The target is a bacterial polymerase nucleotidyl transferase domain-containing protein.

Target sequence: MDKKEILEAISRQKLYLHEKYHVKNIGVFGSVARDEQTENSDVDVLVEFESPIGFFEFVRMEDFLSGILRKKVDLVSRKALKSAMKDDVLKETIYV

Starting nanobody binder, numbered sequentially along the chain: EVQLVESGGGLVQAGGSLRLSCVASGITISGKPMAWYRQPPGNERDWVATIDDDGTYYADSVKGRFTVSRDNAKNTLYLQMNSLEPEDTATYYCWDPKLDIWGQGTLVTVSS

Structure prediction before any mutation:
Amino acid sequence: MDKKEILEAISRQKLYLHEKYHVKNIGVFGSVARDEQTENSDVDVLVEFESPIGFFEFVRMEDFLSGILRKKVDLVSRKALKSAMKDDVLKETIYV
Amino acid sequence: EVQLVESGGGLVQAGGSLRLSCVASGITISGKPMAWYRQPPGNERDWVATIDDDGTYYADSVKGRFTVSRDNAKNTLYLQMNSLEPEDTATYYCWDPKLDIWGQGTLVTVSS
Repeated sequence: MDKKEILEAISRQKLYLHEKYHVKNIGVFGSVARDEQTENSDVDVLVEFESPIGFFEFVRMEDFLSGILRKKVDLVSRKALKSAMKDDVLKETIYV
Repeated sequence: EVQLVESGGGLVQAGGSLRLSCVASGITISGKPMAWYRQPPGNERDWVATIDDDGTYYADSVKGRFTVSRDNAKNTLYLQMNSLEPEDTATYYCWDPKLDIWGQGTLVTVSS
């Protein structure tokens, strides 16, 4: 999958993820956002929630996205970003 | 081979009901998310509902009126549509998100 296909696949799920997992915003960052991905690259996904979700729900969401994209997804909550990396991640994130 | 086939569409007056069916062959619908989408005339496909092992989820525009369900023994996904409105006029598709497989669609026309 290229970047456009990854973004489209996530975009199709956005309203479902909002209803099930309270997702407010979702996007890709890292190598996919920079067009540097290889066939075996993980997909870095940034997510922001309207309300807290549990650990098991977070893991299930990550697994669901991995299945949809047929790639390992590294799901990162915006709240969990460390201050030192936050600006760089937010600058490169392509939201769907 | 692998197919999703929708049926049950038709012409209905506002306030009416329809039940759509999506029969799957070559794949199993249980144990994974399955979805309904619709494409209103001249518009993009919009999400309608998803069913998975944890529950059912709906777009705001259809909540309380539409119910998604599945019969795993018949390998069939359903969409019960009640209190239909002219804005529900669309071609309805079932979709397997993991395989990215769509049906051919069934047309629903709601007249006022």

Every structure and binding verdict here comes from computation, not experiment.

The first candidate is D100L, in the binder's CDR3, where the aspartate forms a salt bridge with target R12. Predicted consequence of D100L: essentially preserved binding. The leucine rests against target I68 and R70. Binder D54 gains a salt bridge to target R60 and binder P97 reaches target F64, while binder W95 leaves R12. Gains and losses may roughly cancel, and the starting design remains the template.

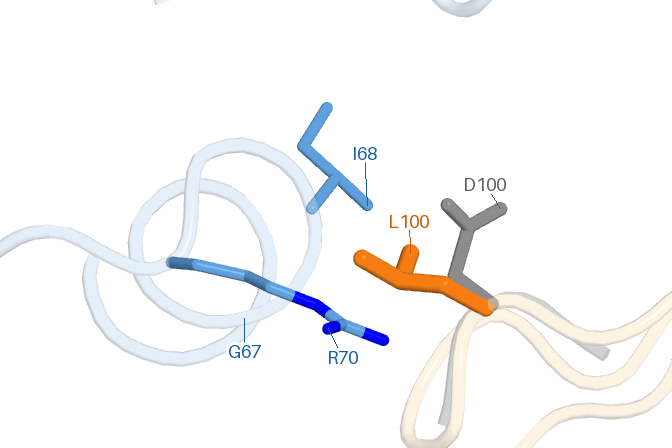
D100L near target G67, I68 and R70, with the old side chain in gray, the new one in orange and target residues in blue. Dashes in these pictures mark polar contacts in a single prediction; the text follows the consensus of the predictions, so the two can differ.

D54K reverses a charge in CDR2, where the aspartate lies against target K20 and pairs with its charge. The substitution leaves the nanobody a weaker predicted binder and is dropped. No reliable pose emerges, plausibly because a lysine here would face the positive charges of target K20 and R60.

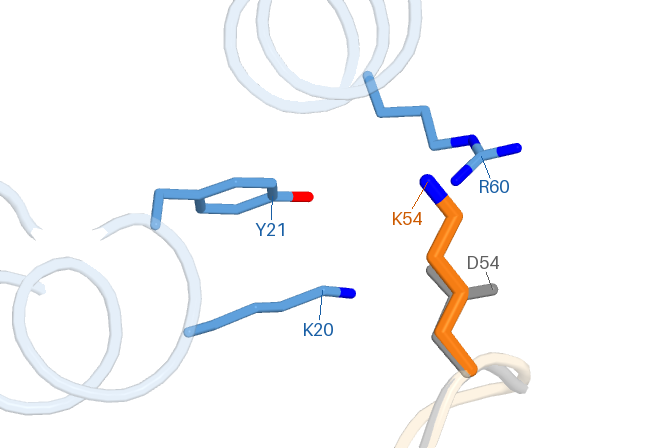
D54K laid onto the template's pose, near target K20, Y21 and R60.

Also in CDR2, D52Y replaces an aspartate that hydrogen-bonds to target Y16 and forms a salt bridge with K20. Looking at D52Y, the computed binding verdict is unfavorable, so D52 stays. The binder cannot be placed with confidence. Tyrosine has no charge to offer K20 and may be too bulky for this spot.

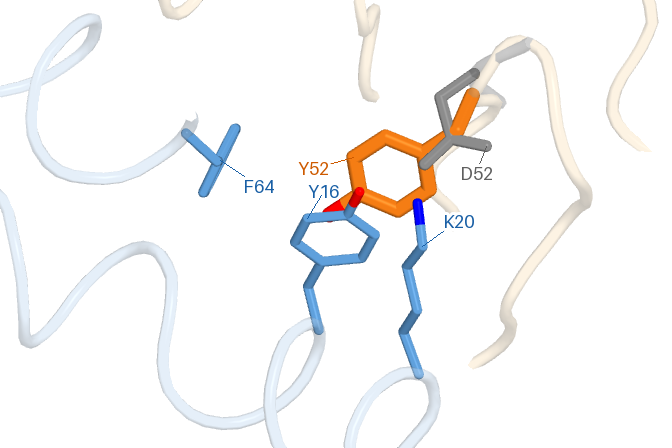
D52Y laid onto the template's pose, near target Y16, K20 and F64.

P97W alters a CDR3 proline that only grazes target Q13 and I68. The P97W mutant is predicted to bind the target far more avidly than the template. The tryptophan lies across target F64, G67 and I68 and hydrogen-bonds to the F64 backbone. Binder Y37 gains a hydrogen bond to target Q13, and binder W95 trades target R12 for I68. The broad indole probably covers a nonpolar helix surface that proline left exposed, helped by glycine's lack of a side chain. P97W joins the template.

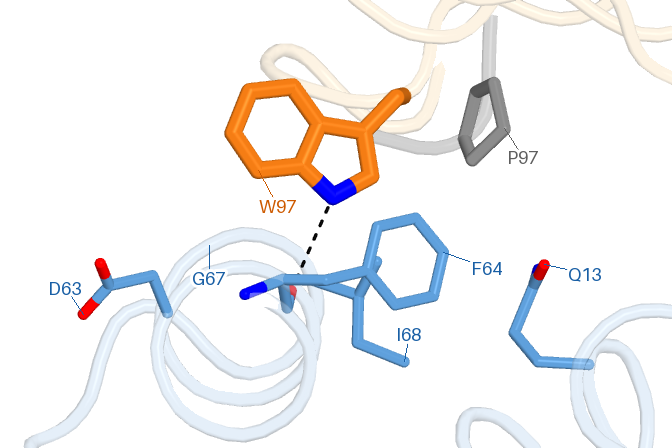
P97W near target Q13, D63, F64, G67 and I68.

D52P returns to the CDR2 aspartate that links target Y16 and K20. In the model, the binder bearing D52P engages the target far less tightly than the template does, and it is set aside. Its pose is uncertain. Like tyrosine, proline removes the carboxylate that serves both target residues, and it may also distort the loop.

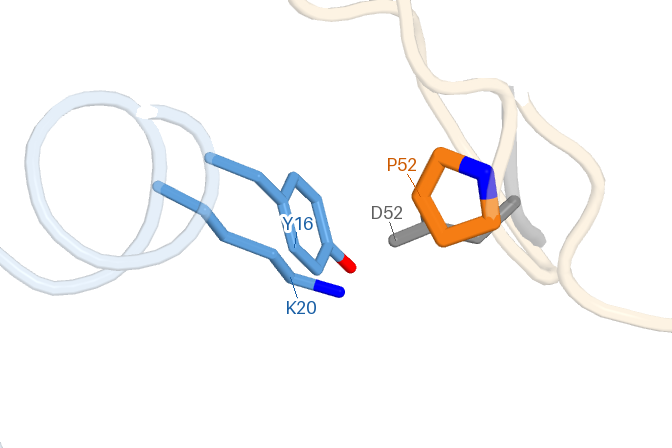
D52P laid onto the template's pose, near target Y16 and K20.

D100W replaces the CDR3 aspartate that still pairs with target R12. Predicted consequence of D100W: weakened binding. The tryptophan touches target M1, I68, L69 and R70, but this wider reach apparently does not repay the lost salt bridge, or the ring fits awkwardly. The template keeps D100.

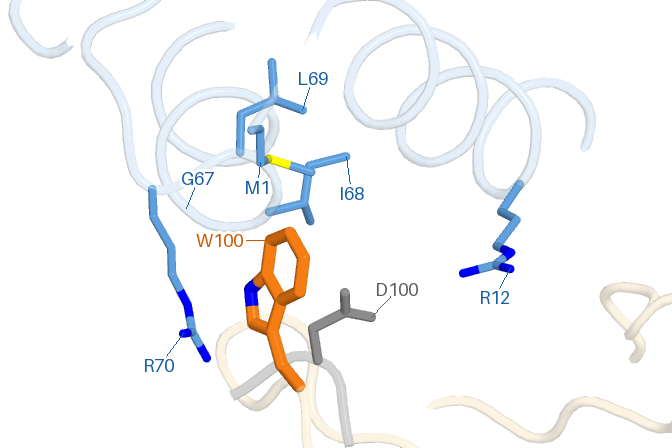
D100W near target M1, R12, G67, I68, L69 and R70.

L99W enlarges a CDR3 leucine that just brushes target R70. The substitution leaves the nanobody a stronger predicted binder. Residue 99 now hydrogen-bonds through its backbone to R70, in a target loop. Binder Y37 settles against target R12, binder W95 trades target Q13 for F64, and binder W97 leaves target I68. Binder D100 also loses its salt bridge to R12. Because the new bond does not use the indole, the gain may come from a reseating of CDR3, though the contacts do not settle this. L99W is carried forward alongside P97W.

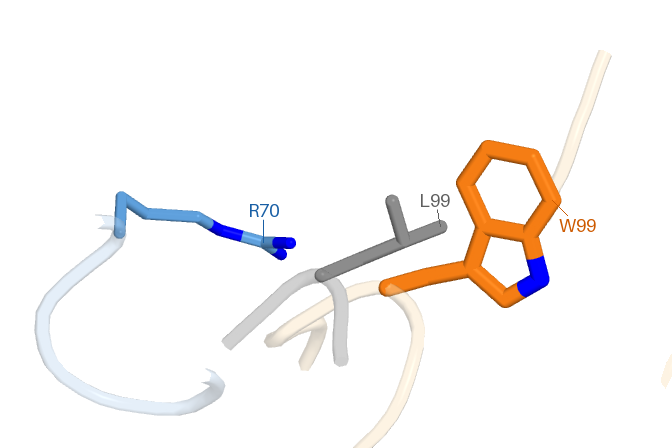
L99W near target R70.

Y57L replaces a CDR2 tyrosine that lies along target Y16, E19 and K20. Looking at Y57L, the computed binding verdict is strongly unfavorable, and the tyrosine stays. The model finds no dependable pose. Leucine is hydrophobic but shorter and branched, so it probably cannot reproduce the ring's flat contact with this helix.

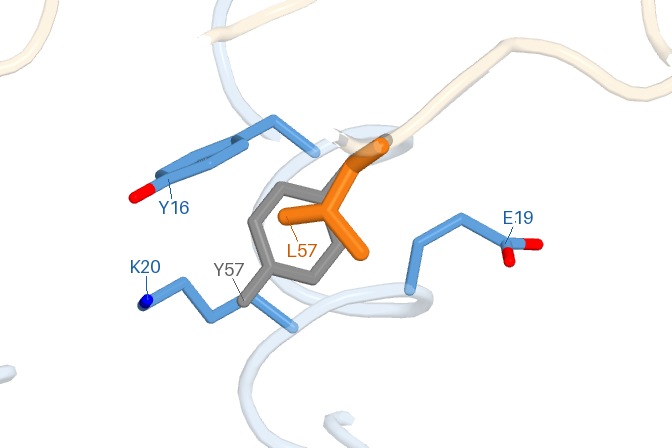
Y57L near target Y16, E19 and K20.

D54G removes the side chain of the CDR2 aspartate, which in the current template touches target K20 and forms salt bridges with both K20 and R60. The D54G mutant is expected to bind less avidly than the template and is not kept. Glycine makes no lasting contact with the target. Since it adds neither bulk nor positive charge, the result suggests that the carboxylate itself contributes.

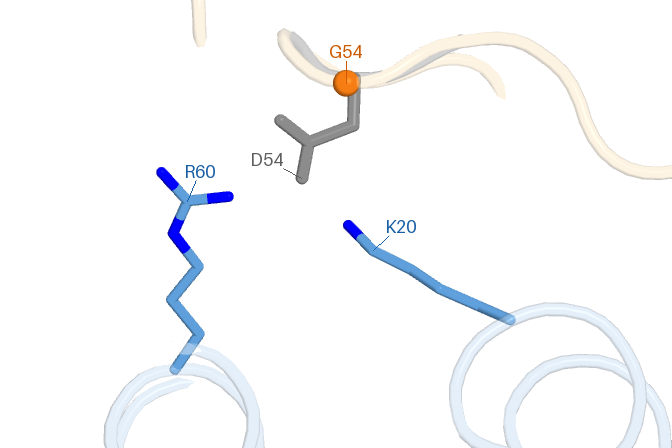
D54G near target K20 and R60.

Y57N puts a small amide in place of the CDR2 ring that spans target Y16, E19 and K20. The binder bearing Y57N is modelled to engage the target far less tightly than the template does. Asparagine still touches Y16 and K20 but misses E19, and binder D54 no longer rests against K20. The tyrosine may therefore support its neighbor as well as cover the helix, and it remains in the template.

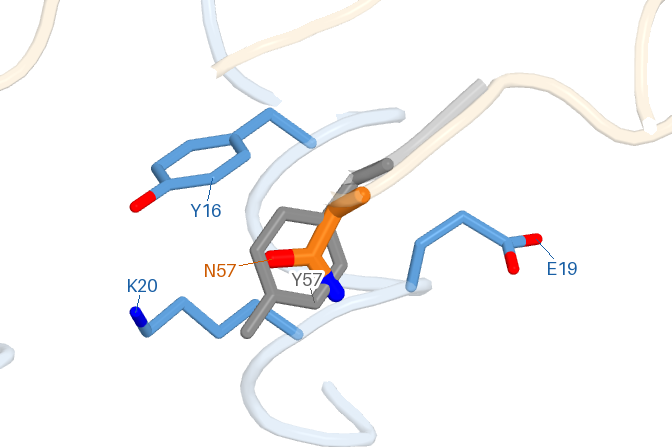
Y57N near target Y16, E19 and K20.

D54F swaps the CDR2 aspartate bridging target K20 and R60 for a nonpolar ring. Predicted consequence of D54F: greatly weakened binding. Phenylalanine leans on R60, but both salt bridges and the K20 contact are gone. Nonpolar contact seems a poor replacement for charge pairing here, and the candidate is dropped.

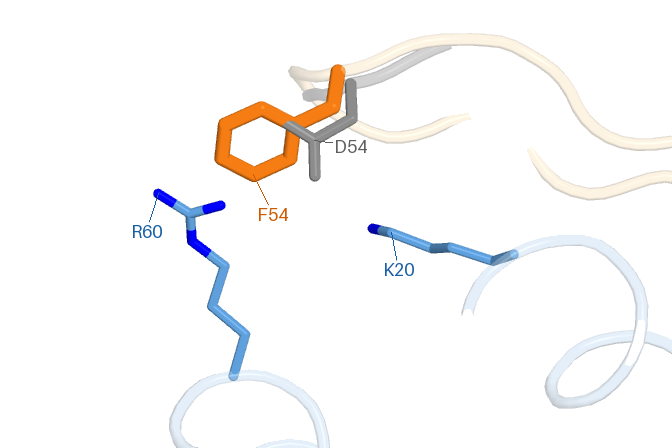
D54F near target K20 and R60.

D54Y replaces the same partner of target K20 and R60 with a ring that carries a hydroxyl. This leaves the nanobody a weaker predicted binder, so D54 is retained. Tyrosine touches R60 and hydrogen-bonds to it, while binder Y37 loses its nonpolar contact with target R12. The hydrogen bond may explain why the loss is milder than with phenylalanine, but it does not appear to match the salt bridges.

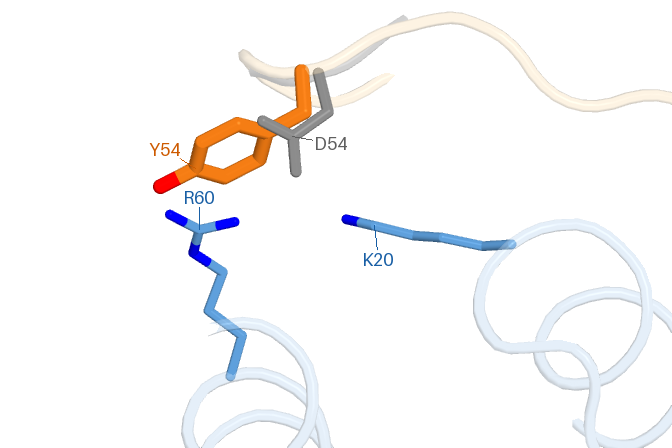
D54Y near target K20 and R60.

Y57D introduces a negative charge where the CDR2 tyrosine covers target Y16, E19 and K20. Looking at Y57D, the computed binding verdict is strongly unfavorable, and the template is unchanged. No trustworthy pose results. Repulsion from E19 could contribute, but neutral replacements also fare badly, so loss of the ring is the simpler explanation.

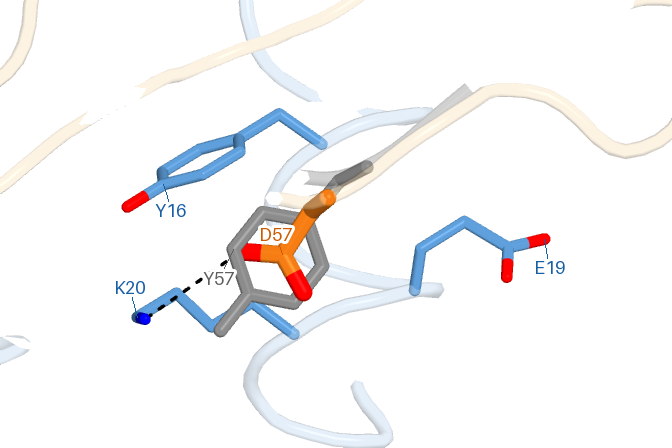
Y57D near target Y16, E19 and K20.

D100L comes up again, now on the template carrying P97W and L99W, where this CDR3 aspartate only skims target I68 and R70. The D100L mutant is predicted to bind more avidly than the template. Leucine nestles against I68 and R70, although binder Y37 loses its nonpolar contact with target R12 and binder K98 loses its backbone hydrogen bond to R70. In the starting design this substitution cost a salt bridge. With that bridge already gone, the new packing probably becomes a net gain, which suggests that a neutral substitution can merit another look once its neighbors change. D100L joins the template.

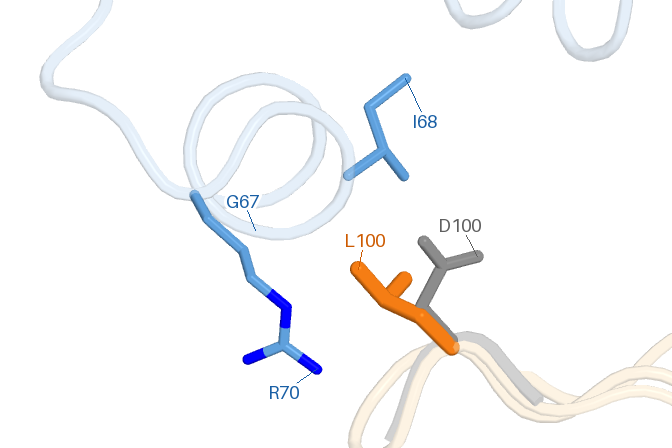
D100L in the P97W+L99W background, near target G67, I68 and R70.

Y57H offers a smaller aromatic ring in place of the CDR2 tyrosine against target Y16, E19 and K20. In the model, the binder bearing Y57H engages the target far less tightly than the template does. Histidine keeps Y16 and K20 but loses E19, and the binder shifts on the target. Aromatic character alone seems insufficient without tyrosine's reach, and the substitution is discarded.

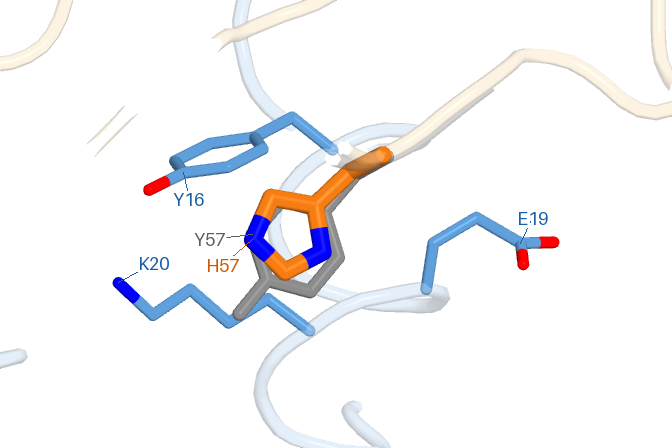
Y57H near target Y16, E19 and K20.

Y57T replaces that tyrosine, still lying along target Y16, E19 and K20, with a short side chain bearing a hydroxyl. Predicted consequence of Y57T: greatly weakened binding. The model cannot settle on a pose. A hydroxyl so close to the backbone presumably cannot stand in for the full phenol ring, and Y57 stays.

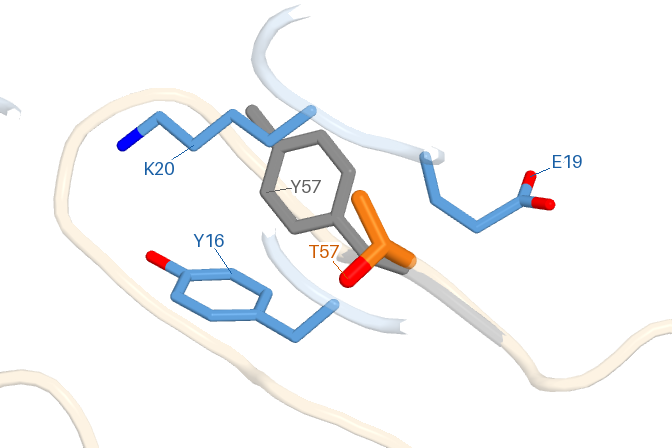
Y57T laid onto the template's pose, near target Y16, E19 and K20.

The best design overall is P97W+L99W+D100L. It has a confidently modelled interface and is predicted to bind far better than the starting nanobody.

Final sequence: EVQLVESGGGLVQAGGSLRLSCVASGITISGKPMAWYRQPPGNERDWVATIDDDGTYYADSVKGRFTVSRDNAKNTLYLQMNSLEPEDTATYYCWDWKWLIWGQGTLVTVSS

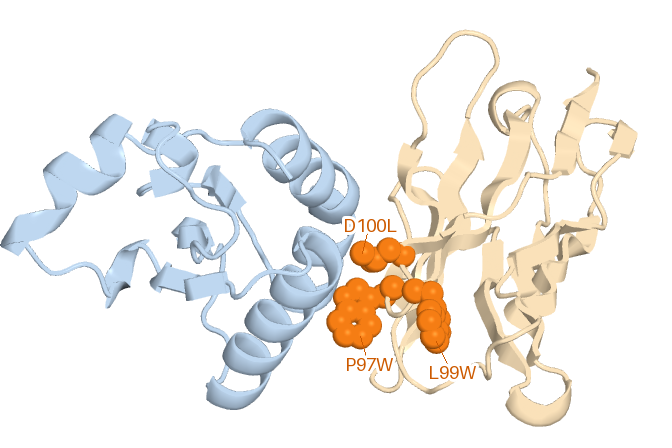
The final complex, with the target in pale blue, the binder in pale orange and the substituted side chains W97, W99 and L100 as orange spheres.

Against this target, the predictions favor a binder that pairs a charged, aromatic CDR2 with a largely hydrophobic CDR3. In CDR2, they favor aspartate at 52 for target Y16 and K20, aspartate at 54 for target K20 and R60, and tyrosine at 57 across target Y16, E19 and K20. They disfavor every tested replacement of these aspartates, whether positive, aromatic or small. Each smaller residue tried at 57 brings a large predicted loss.

In CDR3, the predictions favor tryptophan at 97 over target F64 and G67, the largest single gain, and tryptophan at 99 beside target R70. Position 100 depends on context. Leucine against target I68 and R70 is favored in the design where the R12 salt bridge is already lost, while tryptophan is disfavored in one that still has it, so bulk alone is no guide.

The rest of the modelled interface comes from binder P33 on target F64, Y37 on R12 and Q13, W47 on L15, Y16 and E19, T50 on Y16, and W95 on F64 and I68. Binder K63 pairs with target E19, while binder D60 places a like charge near it. None of these positions is varied here, so their preferences remain untested.